# Tuning a nanobody against an mRNA interferase

The target is an mRNA interferase from Pseudomonadota, a type of bacterial toxin that cleaves mRNA.

Target sequence: MLRGEVWWVEFEPAVGSEIRKTRPAVIVSNDAANRNLSRVVVVPVTSSAGRQYPGEAVVTVGGQSSKAMADQIMAADKSRLKTRMGALSKAQMLAVEDAIRVHLALAR

Starting nanobody: QVQLVESGGGLVQAGDSLRLSCAASGRTNILTIMGWFRQALGKEREFVAVIIVSAGITYYTDSVKGRFTISRDNAKNTVYLQMNSLKPEDTAVYYCARTDRWFDDPESPESEYQYWGQGTQVTVSS

Predicted complex (target, then binder):
């Protein structure tokens, strides 16, 4: 499990408006943490074609255009990561990083 | 192109079990979702069960939870529906369906599925 990889992630059980079901998510935690912890940090992906908000990034998952949702960033136990689907391009990962900075109000 | 062929339907009595099979031509990919729908006489076709093929993750409509199990054999490119404790209400034509696009909810409407089998009749007598 490496930074920038996309996995099928199970988000059940979920509460309230949390992401539900199983969908792709991008690993955004650093690789030292990914190697040494039982958790990773992920940004879920939506298949929705709707308006792109500033805290979202356009990505491609298996040739399908999608949006990474930085507002849904969360820690996930590694047992939630089911199957590796691939990895984002460098450019796509930079876009995800920018979406995280916007949503979390982080300095450049 | 993908072709889906169902088998295993038949006439059984309430309480019996049946196993449906769906053989798919062509390779699955990491996005592939396969499922079962059913249509009772005079009713709309309804979702029964789905599997995210690469991950083995399953979802079921409430009326079949605990009785039906969807599973896969990736080597044979085949998906199964094990139907236990059958009820007369389970009487329907059962359709295998596949899509190679993922959606936010794997229990997506039938309109999101790209490929369909011809159906197999399941009849449960009381």
């Amino acid at each position: 499990m490496l930074r920038g990889e996309v996995w099928w992630v199970e988000f059940e059980p979920a509460v309230g408006s949390e992401i539900r079901k199983t969908r792709p998510a991008v690993i955004v935690s650093n690789d030292a943490a990914n190697r040494n912890l039982s958790r990773v940090v992920v940004v879920p992906v939506t298949s929705s074609a709707g308006r792109q908000y500033p805290g979202e990034a356009v990505v491609t998952v298996g040739g399908q255009s999608s949006k990474a949702m930085a507002d849904q960033i969360m820690a996930a136990d590694k047992s939630r990561l089911k199957t590796r689907m691939g990895a984002l391009s460098k450019a796509q990962m930079l876009a995800v990083e920018d979406a995280i900075r916007v949503h979390l109000a982080l300095a450049r | 192109q993908v072709q889906l062929v169902e088998s295993g339907g038949g006439l059984v009595q309430a309480g019996d079990s049946l196993r449906l099979s769906c053989a798919a031509s062509g390779r699955t990919n990491i996005l592939t979702i396969m499922g079962w729908f059913r249509q009772a006489l005079g009713k709309e076709r309804e979702f029964v069960a789905v599997i995210i093929v690469s991950a083995g993750i399953t979802y079921y409509t409430d009326s079949v939870k605990g009785r039906f199990t969807i599973s896969r054999d990736n080597a044979k490119n085949t998906v199964y529906l094990q139907m236990n404790s059958l009820k007369p209400e389970d009487t329907a034509v059962y359709y295998c369906a596949r899509t190679d696009r993922w959606f936010d909810d794997p229990e997506s409407p039938e309109s999101e599925y790209q490929y369909w089998g011809q159906g197999t009749q399941v009849t449960v007598s009381s």

The site is mostly strand, with an apolar patch around target W8, P24 and M85, basic side chains at K21 and R23, and hydroxyls at T22, T46 and S47. Numbering runs sequentially along each chain rather than by an antibody scheme, and swaps are always in the binder. Every structure and binding outcome here is computed, and none has been measured.

## 1. I30V

Binder I30, in CDR1, rests on target M85 and hydrogen-bonds through its backbone to W8. I30V appears to improve predicted binding, and this design becomes the current lead. Valine keeps those contacts and adds target T83, while binder W102 gains a hydrogen bond to the target's V61 backbone. The smaller side chain may let the nanobody settle differently, although binder S54 and A55 lose contacts with target W8.

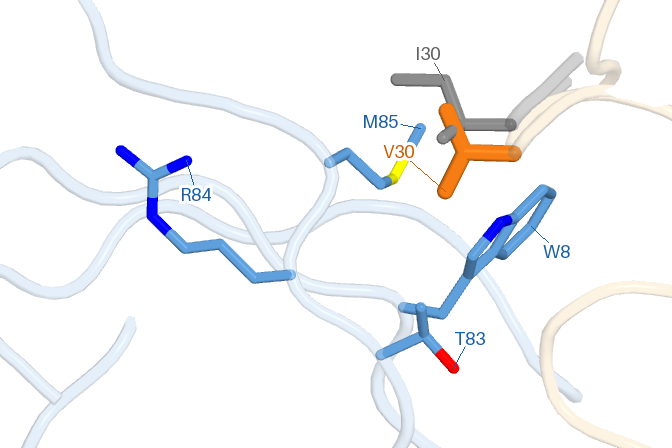
I30V beside target W8, T83 and M85, with the old side chain gray, the new one orange and target residues blue. Only one of the repeated predictions is pictured each time, with dashes for its possible hydrogen bonds; the discussion ignores those that don't recur across predictions.

## 2. E107G

Binder E107, in CDR3, forms a salt bridge with target K21. With E107G, modelled binding gets worse. Glycine makes no lasting contact, so the missing charge pair is the likely cost.

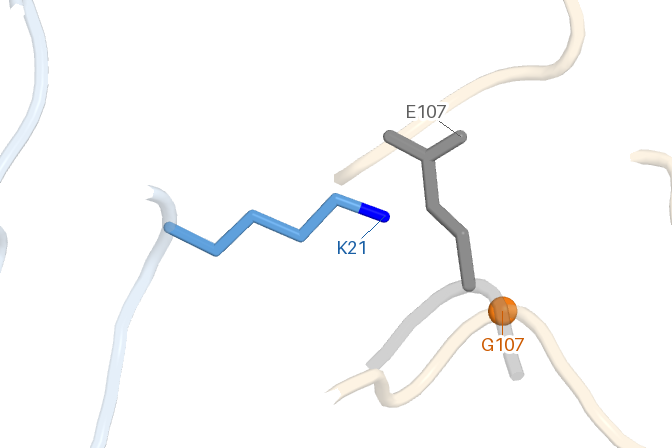
E107G beside target K21.

## 3. I52R and P106F

Binder I52, in CDR2, lies against target W8 and T22, and P106, in CDR3, against target K21. The pair produces much weaker predicted binding. Arginine keeps only W8, phenylalanine just grazes K21, and binder Y59 loses part of its hold. A long cation probably suits this spot poorly, though either swap could be responsible.

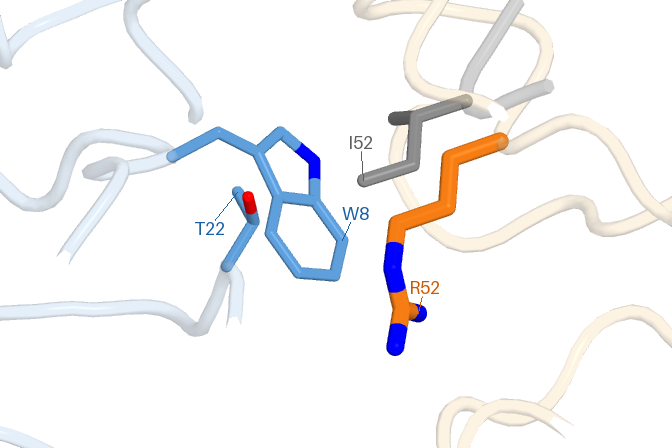
I52R with target W8 and T22.

## 4. I52R and Y59H

Here I52R comes with a swap at CDR2's Y59, which leans on target K21 and hydrogen-bonds to the side chain and backbone of T22. For computed binding, the combination is very harmful. Arginine touches target W8 and bonds to the T22 backbone, but histidine finds no stable partner. The new bond apparently cannot replace what tyrosine supplies.

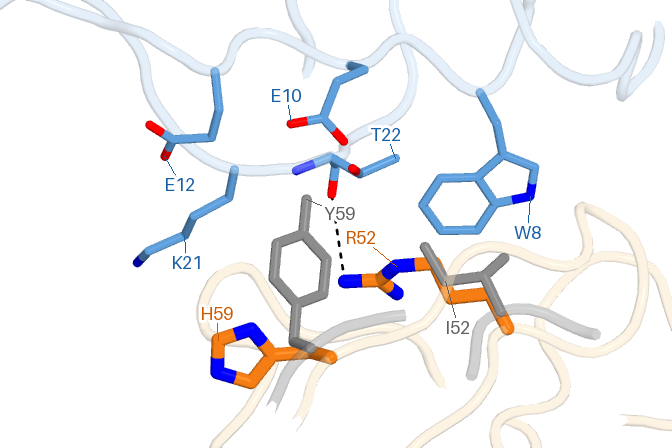
I52R and Y59H with target W8, K21 and T22.

## 5. Y59F and P106M

Binder Y59 and P106 both touch target K21, and the tyrosine also bonds to T22. All told, this variant is predicted to bind more weakly. Phenylalanine sits against T22 without hydrogen bonds, and methionine contacts target W8 instead of K21. The missing hydroxyl is a plausible cause, but it is not tested alone.

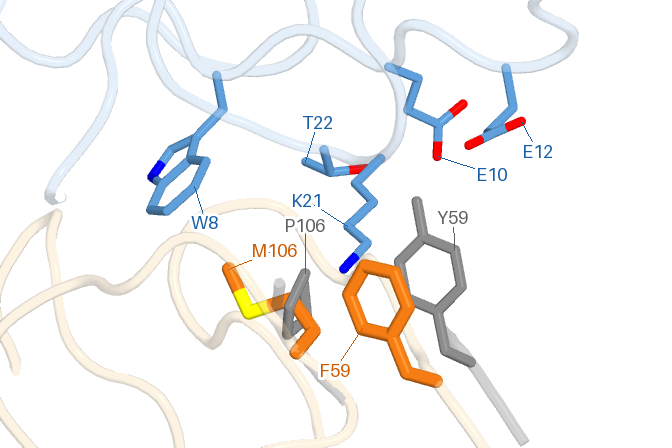
Y59F and P106M with target W8, K21 and T22.

## 6. R101H and W102G

In CDR3, binder R101 touches target Q64, while W102 nestles among target W8, P24, V45, V61 and their neighbours. These swaps appear to impair predicted binding severely. The nanobody shifts, with histidine still on Q64 and bonding through its backbone to target S47, which glycine merely brushes. Losing the large indole probably accounts for most of the damage.

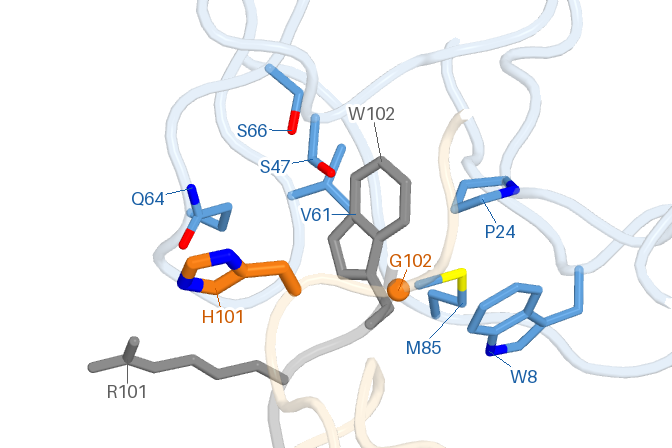
R101H and W102G with target W8, P24, S47, V61 and Q64.

## 7. I52V and Y59F

Binder I52 and Y59 meet at target T22, the former also touching W8 and the latter K21. When both are trimmed, modelled binding gets much worse. Valine no longer reaches T22, and phenylalanine touches it without hydrogen bonding. This suggests that CDR2 needs a close fit around that threonine.

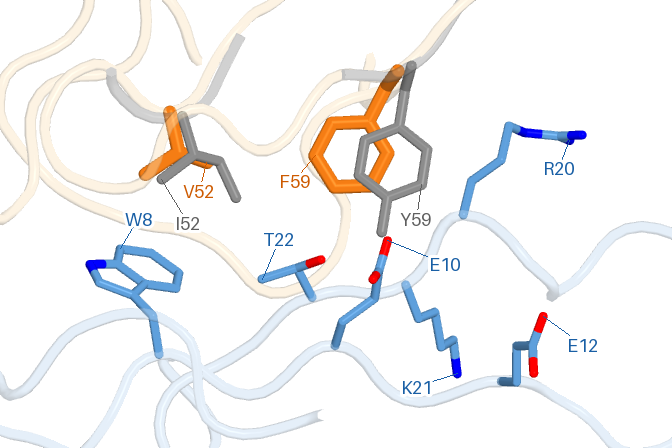
I52V and Y59F with target W8, K21 and T22.

## 8. V30Q and I52L

The side chain of binder V30 covers target T83 and M85, and I52 spans target W8 and T22. The result of swapping both is far weaker predicted binding. Glutamine keeps the backbone bond to W8 but gives up the packing, perhaps because it is too polar. Leucine retains isoleucine's partners, so any cost of its different branching is not evident in the contacts.

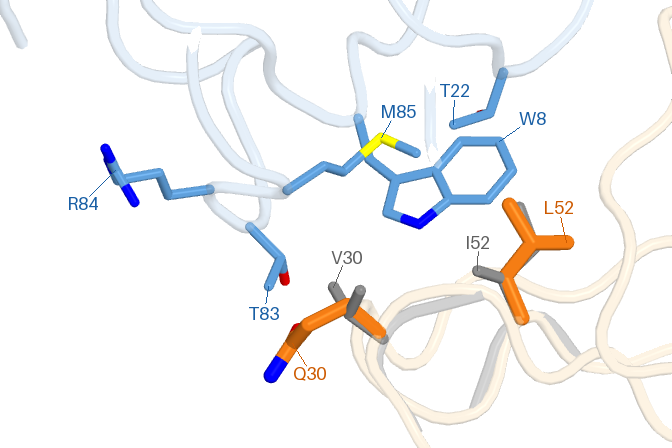
V30Q and I52L with target W8, T22, T83 and M85.

## 9. L31S and I57T

Binder L31, in CDR1, rests on target G62, and I57, in CDR2, on target K82. For predicted binding these swaps are beneficial, and both join I30V in the current lead. The new side chains only skim the target, but binder S54 and A55 regain target W8, and binder W102 adds a hydrogen bond to target Q64. Less bulk at the rim may let the centre seat better, though neither swap can be credited alone.

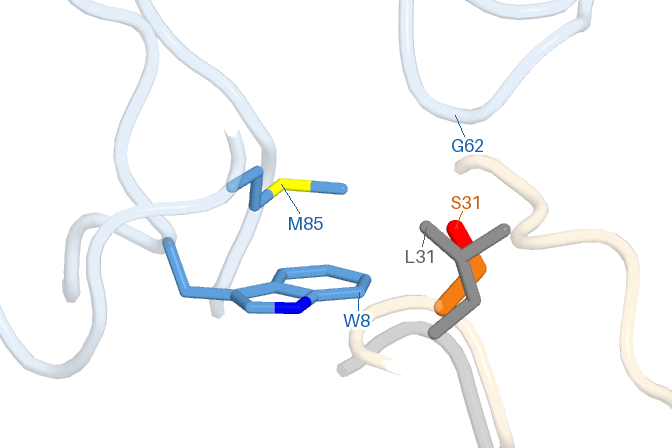
L31S with target W8, G62 and M85.

## 10. S54D and D104F

Binder S54, in CDR2, hydrogen-bonds to target W8 and T83. Binder D104, in CDR3, forms a salt bridge with target R23 and hydrogen bonds with T46, S47 and S48. Overall, this variant is expected to bind far more weakly. It cannot be placed reliably on the target, so there are no new contacts to read. Phenylalanine cannot reproduce the aspartate's polar network, which makes it a likely contributor.

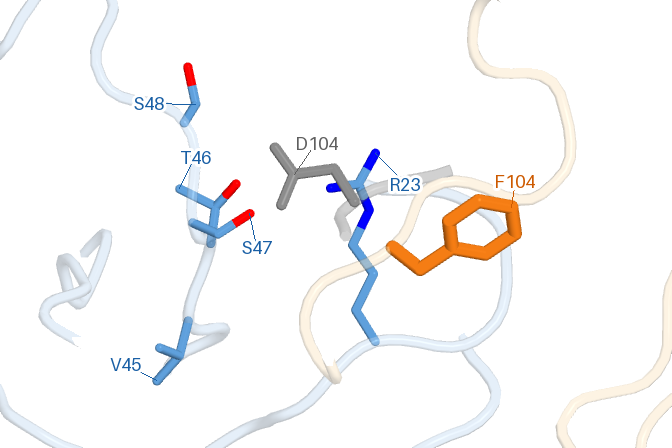
D104F with target R23, T46, S47 and S48.

## 11. F103M

Binder F103, in CDR3, only grazes target S47. F103M appears to have essentially no effect on predicted binding and is not kept here. Methionine is equally peripheral, and the loss of a backbone bond from binder D104 to target S47 seems tolerable.

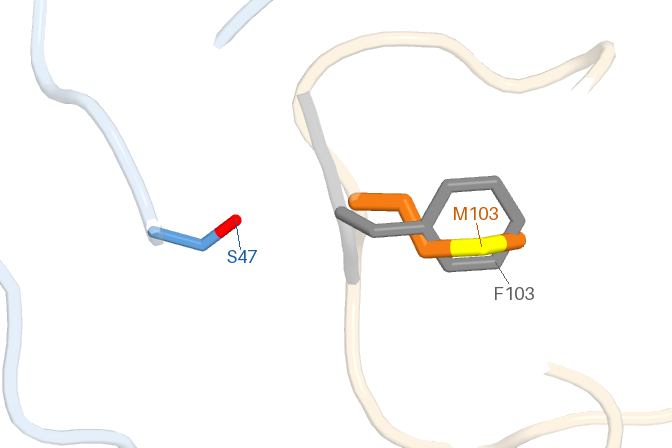
F103M beside target S47.

## 12. S111E

Binder S111, further along CDR3, has no consistent target partner. With S111E, modelled binding stays about where it was, and the current lead stands. Glutamate makes no lasting contact either, presumably lying too far away for its charge to matter.

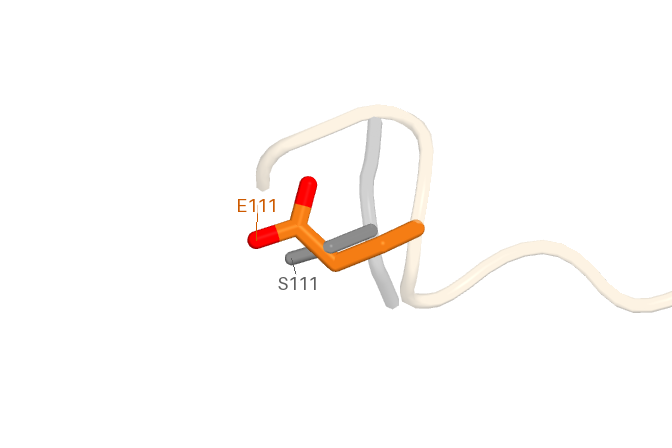
S111E, with no target residue near enough to draw.

## 13. I52L and D100W

Binder I52 sits on target W8 and T22, while D100, in CDR3, hardly reaches target Q64. Together the swaps yield much weaker computed binding. Leucine keeps the same partners and tryptophan skims target G62 to Q64, but binder V30 loses its hold on target W8 and M85. Either the added bulk or the altered branching could be disturbing neighbouring loops.

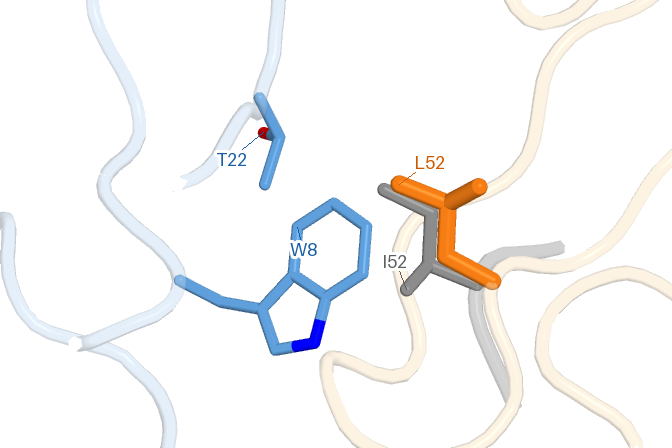
I52L with target W8 and T22.

## 14. S54A

Binder S54 bonds to target W8 through its hydroxyl and to T83 through its backbone. For predicted binding, S54A is more or less inconsequential, and serine stays. Alanine loses the W8 bond but keeps the T83 contacts, so the hydroxyl looks dispensable.

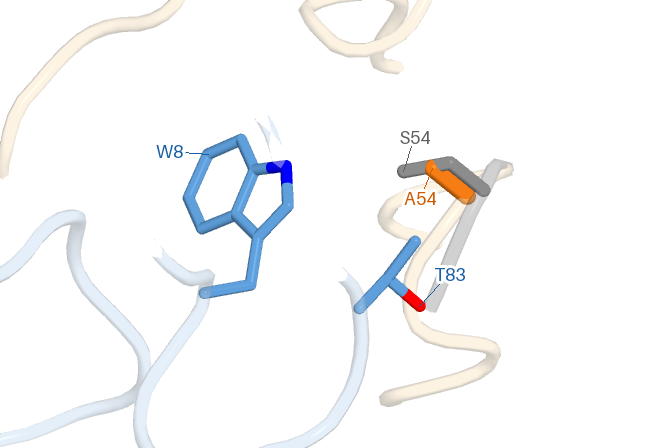
S54A with target W8 and T83.

## 15. D104S

Binder D104, which ties together target R23, T46, S47 and S48, is now swapped alone. All told, the D104S variant is predicted to bind much more weakly. The nanobody moves, serine only brushes target W8 and S47, and binder S54 loses its hydrogen bonds. The carboxylate seems to fix the orientation of the whole interface.

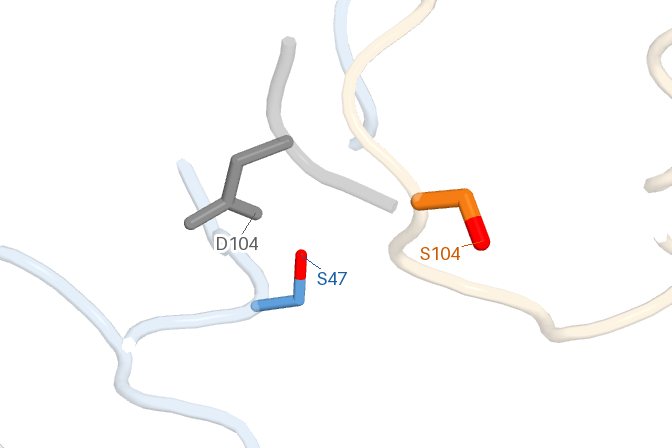
D104S near target S47, with the old binder laid onto the new pose.

## 16. T28P and S111E

Neither binder T28, in CDR1, nor S111 engages the target steadily. The swaps appear to leave predicted binding about the same and are not adopted. The new residues also stay off the interface, which probably explains the tolerance.

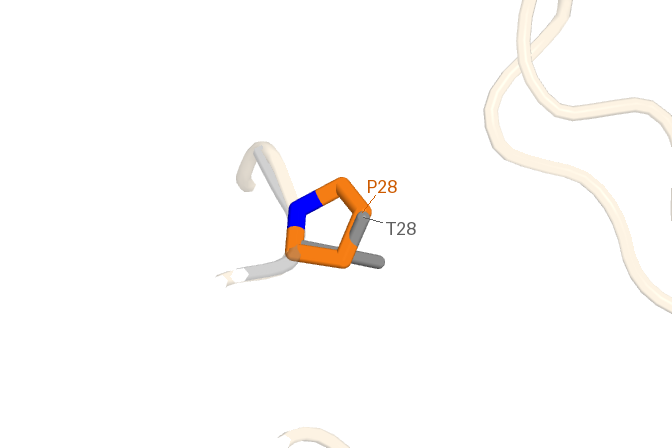
T28P, with no target residue within drawing range.

## 17. F103M and P109G

In CDR3, binder F103 lightly touches target S47, and P109 has no regular partner. With these swaps, modelled binding gets better, and both enter the current lead. Methionine still only grazes S47, and glycine stays clear. Binder T57 takes over from Y59 in bonding to the side chain of target T22, but the contacts do not really explain the gain. Since F103M alone is neutral, P109G or the combination is implicated, perhaps by relaxing the loop.

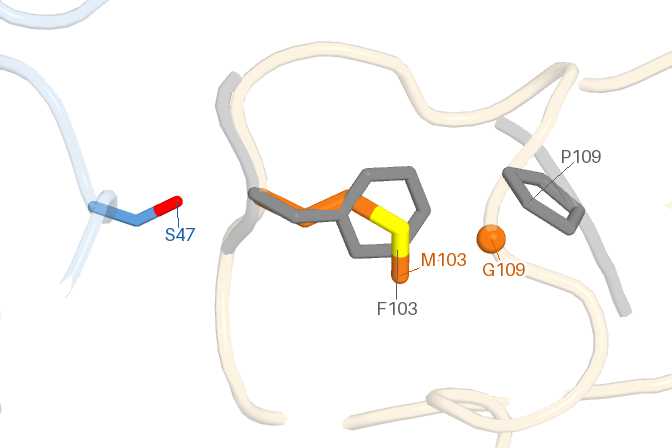
F103M and P109G with target S47.

## 18. W102L

Binder W102 now spreads across target W8, P24, V45 to S47, V61, Q64, S66 and M85. What W102L produces is far weaker predicted binding. Leucine keeps only the packing against P24 and V61 and the backbone bond to Q64. Being hydrophobic is apparently not enough without the indole's breadth.

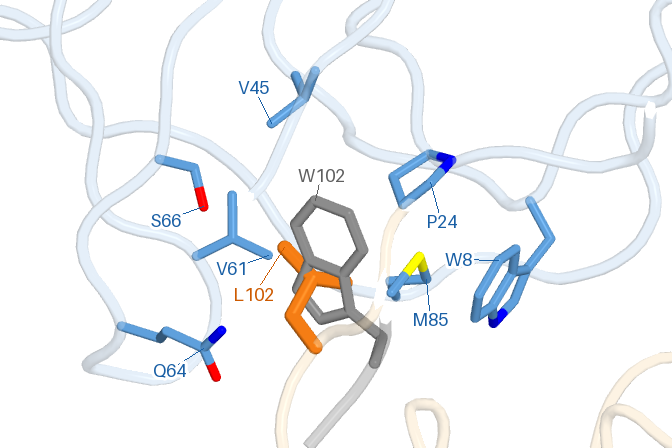
W102L with target W8, P24, V45, V61 and Q64.

## 19. S31D

Binder S31 makes glancing contact with target W8, G62 and M85. For computed binding, S31D is harmful, so serine stays. Aspartate skims the same residues, while binder D105 loses its packing against target K21. The local contacts offer little explanation, though a charge beside this apolar patch may be costly to desolvate.

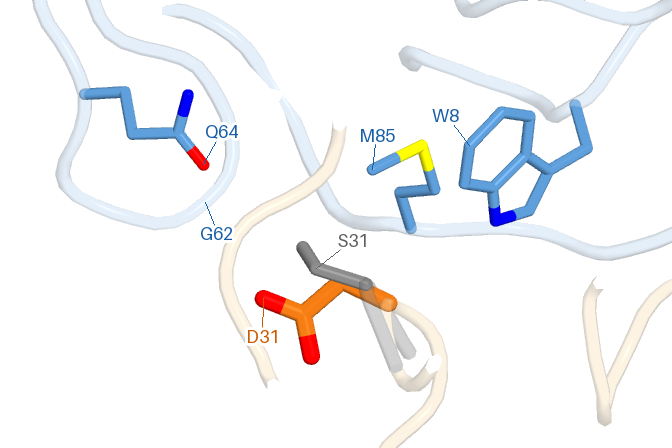
S31D with target W8, G62, Q64 and M85.

## What the predictions favor

The best design is number 17, which carries I30V, L31S, I57T, F103M and P109G and is predicted to bind far better than the start.

Final nanobody: QVQLVESGGGLVQAGDSLRLSCAASGRTNVSTIMGWFRQALGKEREFVAVIIVSAGTTYYTDSVKGRFTISRDNAKNTVYLQMNSLKPEDTAVYYCARTDRWMDDPESGESEYQYWGQGTQVTVSS

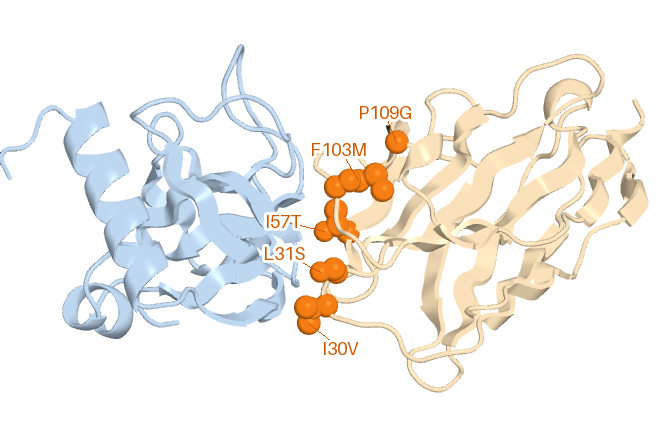
The final complex, with the target pale blue, the binder pale orange and side chains that differ from the start as orange spheres.

The predictions favor a binder anchored by CDR3. Position 102 wants a broad aromatic, tryptophan, against target W8, P24 and V61. Position 104 wants an aspartate facing target R23, T46 and S47, and position 107 an acid to pair with target K21. Single swaps support each of these.

In CDR2, the models favor keeping isoleucine at 52 and tyrosine at 59 around target T22, although that evidence comes entirely from paired swaps. At the rim they prefer modest side chains: valine at binder position 30, serine at 31 together with threonine at 57, and serine or alanine at 54. Glycine at 109 helps alongside methionine at 103, while positions 28 and 111 tolerate the swaps tried.

For predicted affinity, avoid shrinking binder W102, removing the acids at 104 or 107, putting a negative charge at 31, or disturbing I52 and Y59.